A binder for the PF12512 family protein from Burkholderiaceae faced a mixed chemical problem. The site, built from helices and adjoining loops, placed aromatic and aliphatic groups beside charged side chains. A partner had to cover the nonpolar surface without leaving polar groups stripped of water and unpaired.

Target sequence: MNEYTITDIENAINYWRSRQAATDDFAVCPRARVLADVYGPMIYHQRERVDARNLTAEQNEAIGLALAQKELF

The starting binder was a nanobody of 118 residues: QVQLQESGGGLVQAGGSLRLSCAASAAIYSDYYIGWYRQAPGKERAAAAAAFPNGYTYAADSVKGRFTISRDNAKNTVYLQMNSLKPEDTAVYYCAAGFILTQPPDYWGQGTQVTVSS

Predicted complex (target, then binder):
Amino acid sequence: MNEYTITDIENAINYWRSRQAATDDFAVCPRARVLADVYGPMIYHQRERVDARNLTAEQNEAIGLALAQKELF
Amino acid sequence: QVQLQESGGGLVQAGGSLRLSCAASAAIYSDYYIGWYRQAPGKERAAAAAAFPNGYTYAADSVKGRFTISRDNAKNTVYLQMNSLKPEDTAVYYCAAGFILTQPPDYWGQGTQVTVSS
């Protein structure tokens, strides 16, 4: 697993946001939040792909879990 | 209670400048992109610019080089500096907050009118 597309990142964000619980403070699922830090730079630099080696362990885990779970549906 | 509050709109001559402000609740400010959508008469609402929590930005091609978006973390506020304004920039500008730019934002402000006279 060498690269993720911007679509992969968007899908992972959507997956985690669909699982967040409502709170009084508009809290966002931590895994969706760490993926926002991948998405913003991709938008700014107009990049279609990101190398998994340039992501944090938390970011890679969040993407990997989301993509594996979407494959089971 | 209002989660996003715009200010700074008004009437300005072509070639002029305006600065819009959007004050956000702390929860929205820390986690969401905050930006502006605009809607001209008879047109669909479209993204103009956005600022992500980590400081990266988006600007539509029609406003690149003229509009600059920035964050003030001390005030939980996002600014849109609009320079070299054209009559085509006339629209209601809505502050908005979301996660994915290709999807509708989660939160909207009430809008502020910007009118650029020729």

Residues are numbered sequentially along each chain, not by an antibody convention. All structures were computed, and every effect came from comparing modelled interfaces rather than from measurement. Each round altered the best design so far, called the reference.

In round 1, the binder's Y107F substitution left predicted affinity about unchanged. This CDR3 tyrosine lay against F26 in a target loop, and phenylalanine did the same. The ring appeared sufficient for the contact, and the starting design remained the reference.

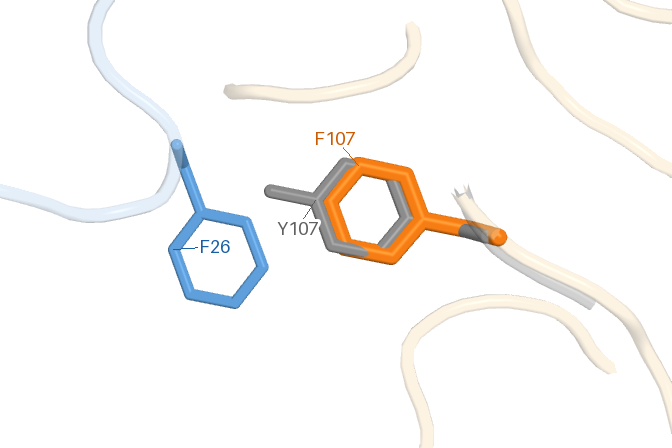
Y107F beside target F26, with the old side chain in gray, the new one in orange and the target in blue. Throughout, dashed lines are the polar contacts of just the one model drawn; the description keeps to bonds found in a majority of the models.

Round 2 introduced D106S in CDR3, with an unfavorable effect on predicted binding. The aspartate had formed a salt bridge with target R17, whereas the shorter, neutral serine hardly reached it. Loss of the charge pair was the likely cost, and D106 was retained.

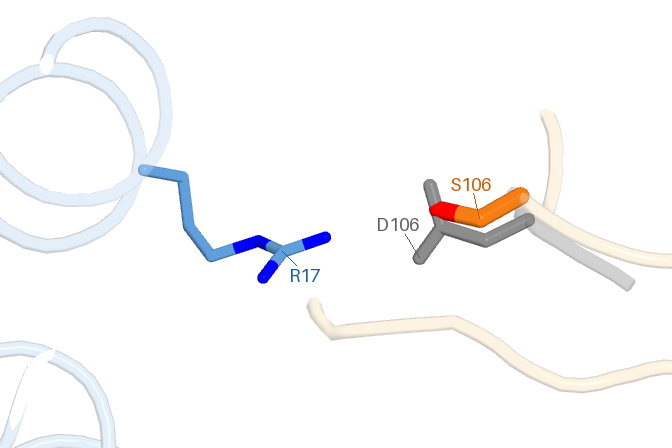
D106S beside target R17.

The F52Y variant of round 3 was predicted to bind far less avidly than the reference. In CDR2, F52 had rested on Y39, G40 and I43 of a target helix. Tyrosine kept the first two contacts but lost I43. In CDR3, binder L101 lost its backbone hydrogen bond to target Y39, although binder I100 gained contact with that residue. The added hydroxyl probably fitted this largely nonpolar patch poorly and disturbed the neighboring loop, so F52 stayed.

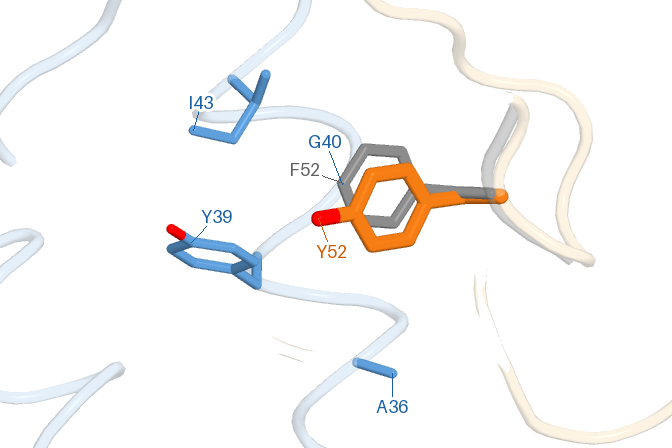
F52Y with target A36, Y39, G40 and I43.

When the binder underwent Y58S in round 4, the complex was expected to form less readily. The CDR2 tyrosine had covered target I43, which serine only grazed. A small polar group was evidently a poor replacement for a ring over this hydrophobic side chain, and the substitution was dropped.

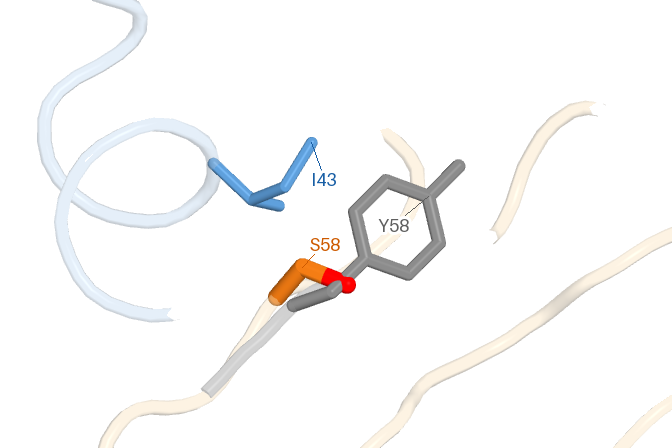
Y58S beside target I43.

With Y107W in round 5, predicted affinity was neither gained nor lost. The larger ring kept target F26 and also reached D25, while binder F99 lost its contact with target A32. These changes may have offset each other, or neither may have mattered much. The reference was unchanged.

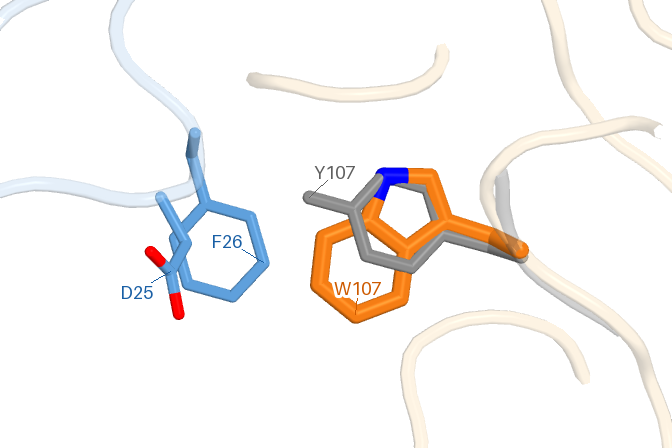
Y107W with target D25 and F26.

Round 6 tested F52W, which was favorable for predicted binding. Tryptophan touched the same target residues as phenylalanine, namely Y39, G40 and I43. Because glycine has no side chain, it leaves a shallow stretch of helix surface on which a flat ring can lie. The broader indole plausibly covered that surface more fully, without tyrosine's projecting hydroxyl. This variant became the reference.

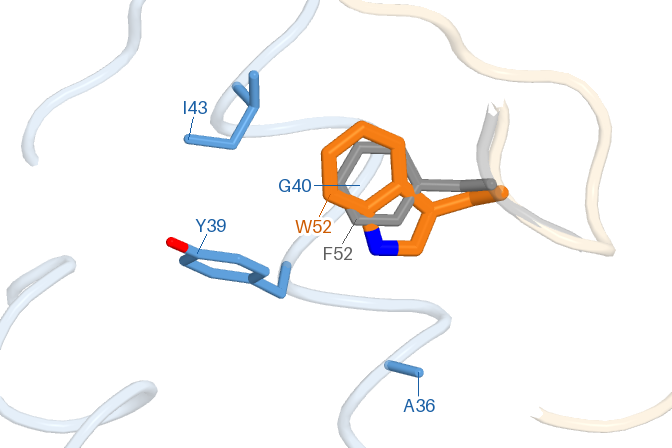
F52W with target A36, Y39, G40 and I43.

In round 7, the S30R variant was predicted to bind about as well as the new reference. This CDR1 position formed a hydrogen bond to target R33 through its backbone, and arginine preserved the bond without adding a contact. The substitution was not adopted in this round.

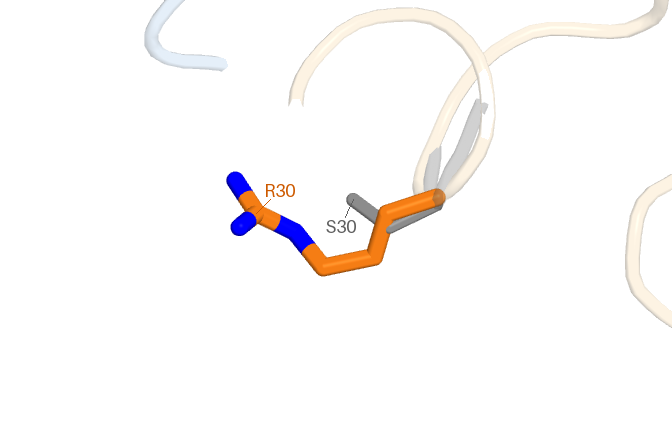
S30R, with no target residue close enough to be drawn.

With S30W in round 8, the modelled complex formed about as readily as before. The backbone bond to target R33 persisted, and the indole found nothing on the target to cover. Serine was retained.

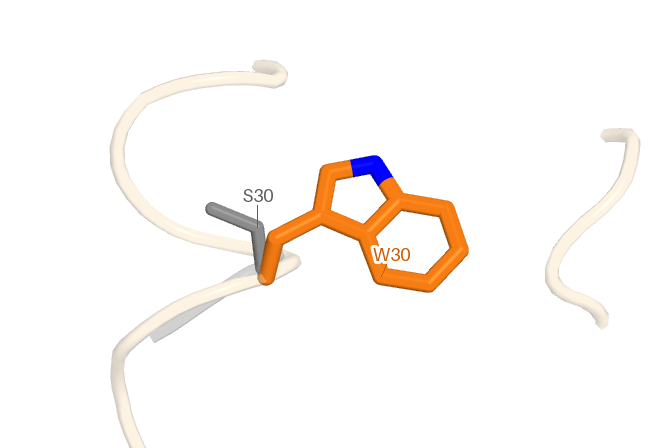
S30W, with no target residue near enough to show.

Round 9 brought S30N, and predicted affinity again held steady. Asparagine made the same backbone bond to target R33, and the reference stood. Four very different side chains had now behaved alike, as expected of a position that engages its partner through the main chain.

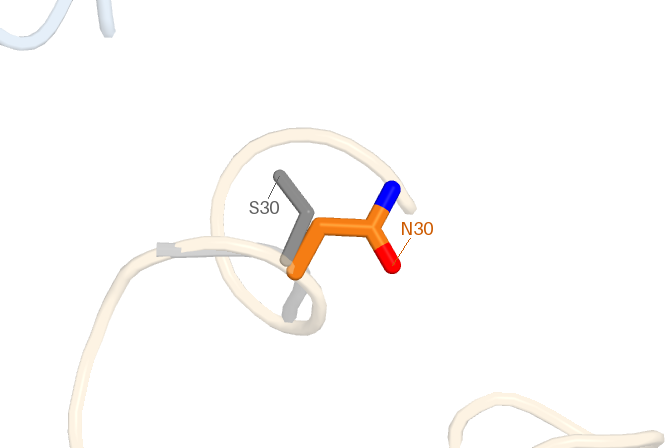
S30N, shown without target residues because none lay close enough.

Round 10 combined D31L in CDR1 with Q103H in CDR3, and the pair was unfavorable for predicted binding. Leucine preserved the aspartate's packing against target V28 and R33 but could not form its salt bridge with R33. Histidine, like the glutamine before it, only brushed target N14, and binder I100 gained contact with N14. The missing salt bridge was the most evident explanation, although neither substitution was tested alone. Both were discarded.

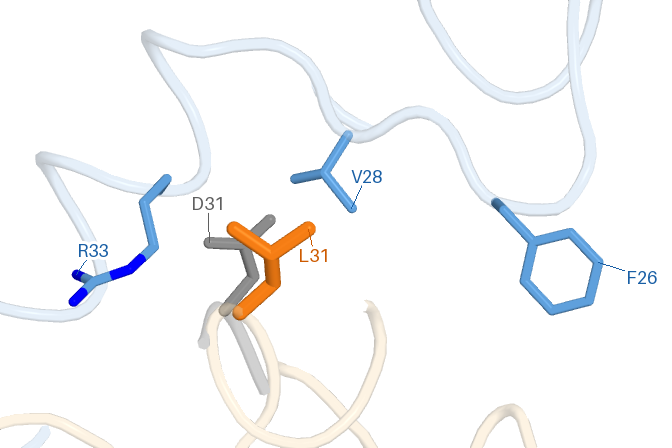
D31L with target F26, V28 and R33.

The I100V variant of round 11 was expected to bind about as avidly as the reference. Valine, one carbon smaller, still lay against target E10 and I13. The extra carbon of this CDR3 isoleucine therefore seemed to contribute little, and the reference did not change.

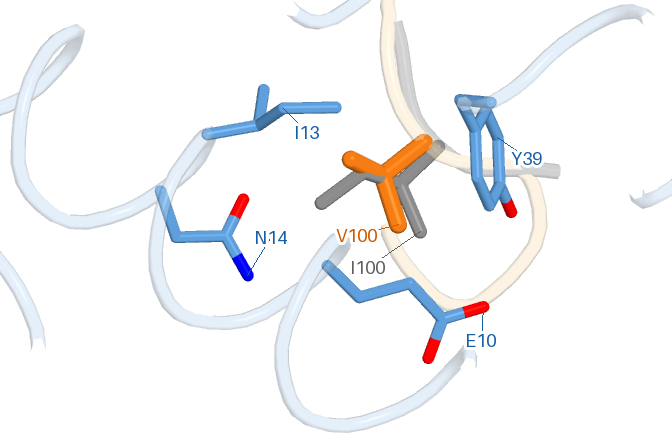
I100V with target E10, I13, N14 and Y39.

When the binder underwent Y58E in round 12, the complex was predicted to form far less readily. Tyrosine had covered target I43, but the glutamate variant could not be placed reliably on the target, so its contacts were unknown. Serine had already suggested the value of the ring, and a charge beside a hydrophobic residue plausibly added a penalty for shedding water. Y58 was kept.

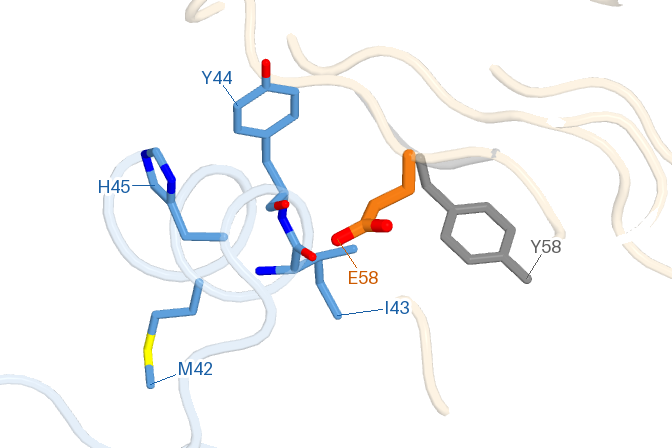
Y58E laid onto the reference pose, with target M42, I43, Y44 and H45.

As a result of Y56T in round 13, predicted affinity fell. Both the CDR2 tyrosine and its replacement touched target G40, P41 and Y44, so the identity of the partners did not explain the loss. A small threonine may simply have covered less of the proline and tyrosine rings. The substitution was rejected.

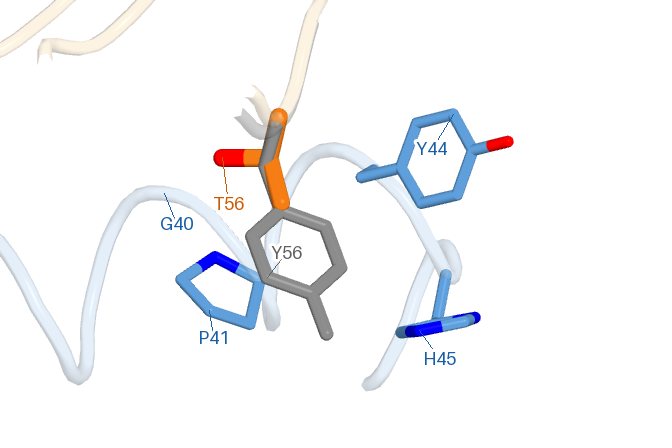
Y56T with target G40, P41, Y44 and H45.

Round 14 tested I100L, whose effect on predicted binding was neutral. Leucine kept target E10 and I13 and added Y39, while binder Q103 gained a hydrogen bond to target N14. The extra contacts brought no clear benefit, and isoleucine stayed. Together with valine, this suggested that the position tolerated aliphatic side chains of several shapes.

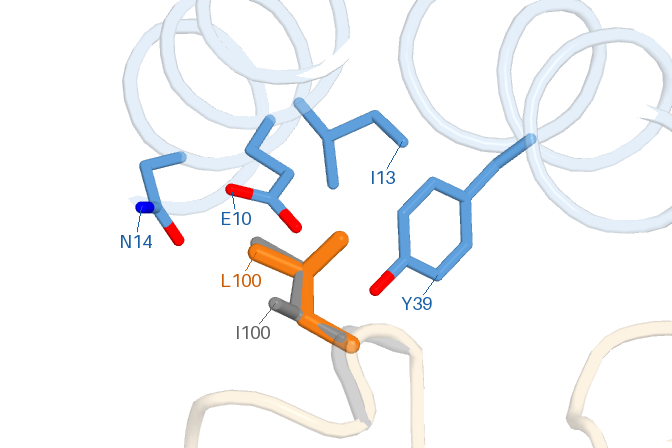
I100L with target E10, I13, N14 and Y39.

The W52R variant of round 15 was predicted to bind far less avidly than the reference. Tryptophan had spanned target Y39, G40 and I43, whereas arginine yielded no trustworthy model of the complex. A flexible, charged chain was probably ill suited to a patch that had accepted phenylalanine and tryptophan but not tyrosine's hydroxyl. W52 remained.

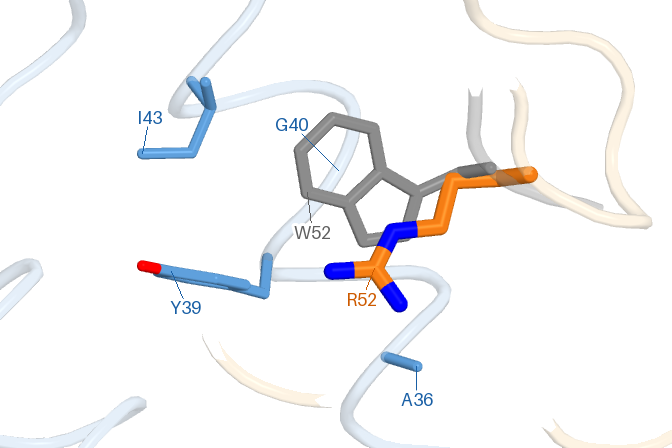
W52R with target A36, Y39, G40 and I43.

With F99L and L101A together in CDR3, the complex of round 16 was expected to form far less readily. Leucine at 99 kept target I13, R17 and V28 but gave up the ring's contacts with A32 and A36. Alanine at 101 kept the backbone hydrogen bond to target Y39 and packed against that residue, but no longer reached I43. Binder D31 gained a hydrogen bond to the backbone of target V28. Since both substitutions removed nonpolar surface, this round alone could not divide the loss between them. Neither was kept.

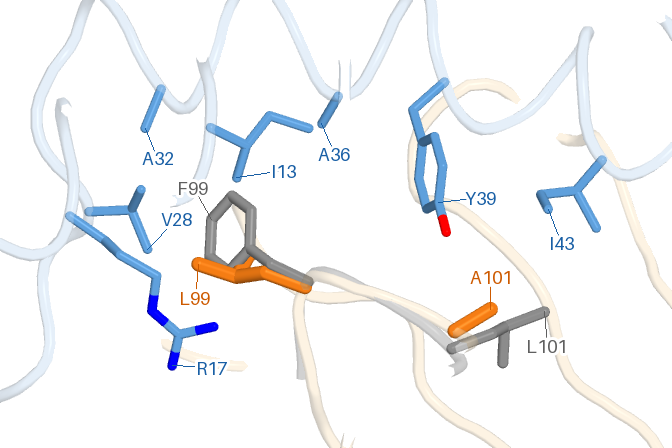
F99L and L101A with target I13, R17, V28, A32, A36, Y39 and I43.

Round 17 paired S30R with F99L, and predicted affinity rose. Arginine maintained the backbone bond to target R33. Leucine again touched target I13, R17 and V28 without A32 or A36, and binder D31 again bonded to the V28 backbone. The double variant became the reference.

S30R alone had been neutral, which pointed to F99L or to the combination as the source of the gain. The smaller side chain may have let CDR1 settle closer to the target loop. The comparison also made L101A, with its lost I43 contact, the likelier cause of the decline in round 16, although that substitution was never isolated.

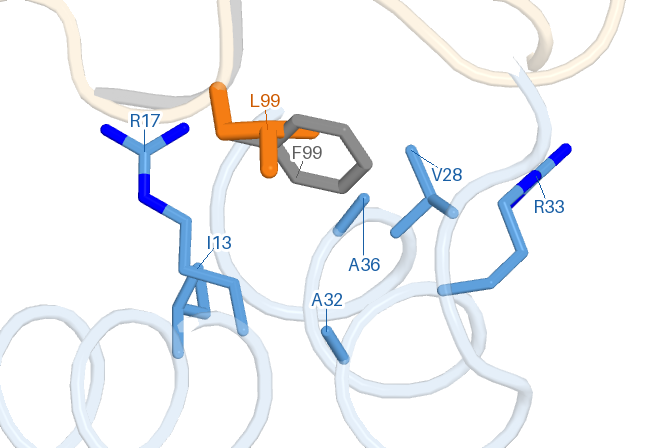
F99L with target I13, R17, V28, A32, R33 and A36.

Round 18 introduced T57K in CDR2 and T102P in CDR3, a pairing unfavorable for predicted binding. Position 57 scarcely met target Y44 as either threonine or lysine. T102, however, had formed a hydrogen bond to target E10, and proline only skimmed E10 and Y39. Proline has neither a hydroxyl nor a backbone NH to donate, and it also constrains a loop. It was thus the more probable cause, though a contribution from lysine could not be excluded. Both threonines stayed.

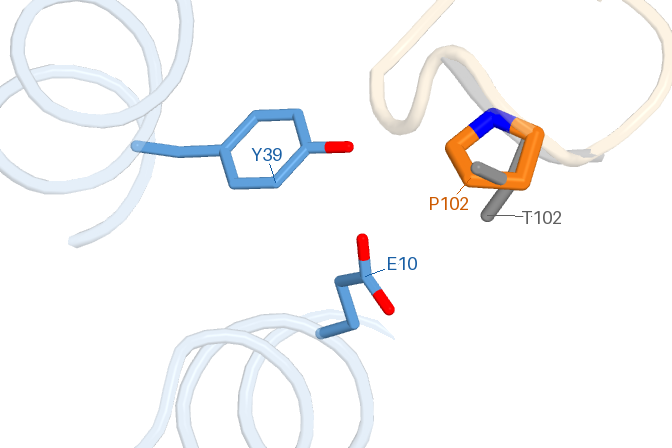
T102P with target E10 and Y39.

Round 19 returned to Y107F, and this variant was predicted to bind more avidly than the reference. The ring still lay against target F26, but the contacts of CDR1 shifted. Binder A27 left target F26 for target D25 and A27, and binder Y32 gained a hydrogen bond to the F26 backbone. The same substitution had been neutral in round 1, before F52W, S30R and F99L were present. Removing the hydroxyl may have helped only once the surrounding loops had adjusted, so a neutral result in one background did not settle the matter for another. The substitution was kept.

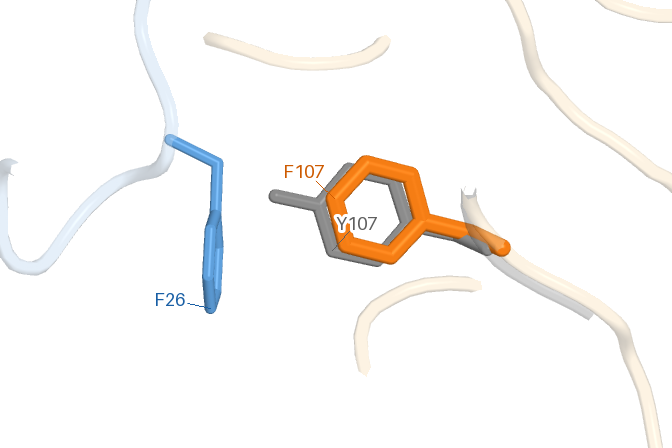
Y107F beside target F26.

The best design overall carried S30R, F52W, F99L and Y107F. Its interface was modelled with confidence, and its predicted binding was far better than that of the starting nanobody.

Final sequence: QVQLQESGGGLVQAGGSLRLSCAASAAIYRDYYIGWYRQAPGKERAAAAAAWPNGYTYAADSVKGRFTISRDNAKNTVYLQMNSLKPEDTAVYYCAAGLILTQPPDFWGQGTQVTVSS

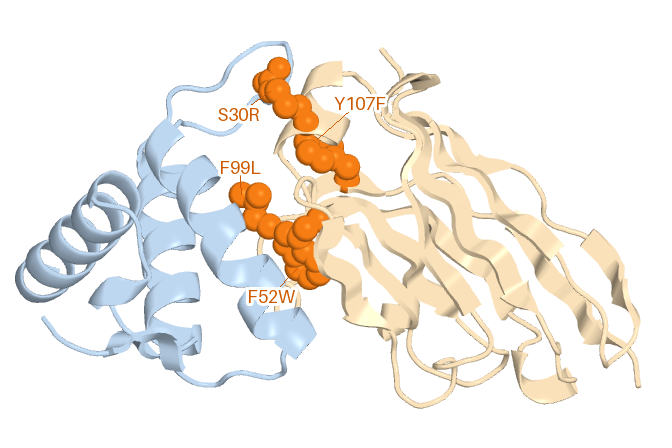
The whole final complex, with the target in pale blue, the binder in pale orange and the side chains that differ from the start as orange spheres.

Taken together, the predictions favored broad, mostly nonpolar cover for the target helix from Y39 to Y44. Tryptophan was the best residue tried at binder position 52, supported by tyrosines at 56 and 58 and probably by leucine at 101. Tyrosine or arginine at 52, threonine at 56, and serine or glutamate at 58 were all disfavored, with the charged replacements among the most costly.

Around that patch, the models favored polar partners for the target's charges. These were binder D106 for target R17 and, on the less direct evidence of paired substitutions, D31 for R33 and T102 for E10. Near target I13, they favored aliphatic side chains: leucine at binder position 99, at least alongside R30, and isoleucine, valine or leucine at 100. Target F26 accepted each aromatic ring tried at binder position 107, with phenylalanine preferred over tyrosine in the final background. Position 30 contributed through its backbone and tolerated varied side chains. The changes to avoid were those that put a charge on the nonpolar patch, shrank the rings covering it, or left the target's flanking charges without partners.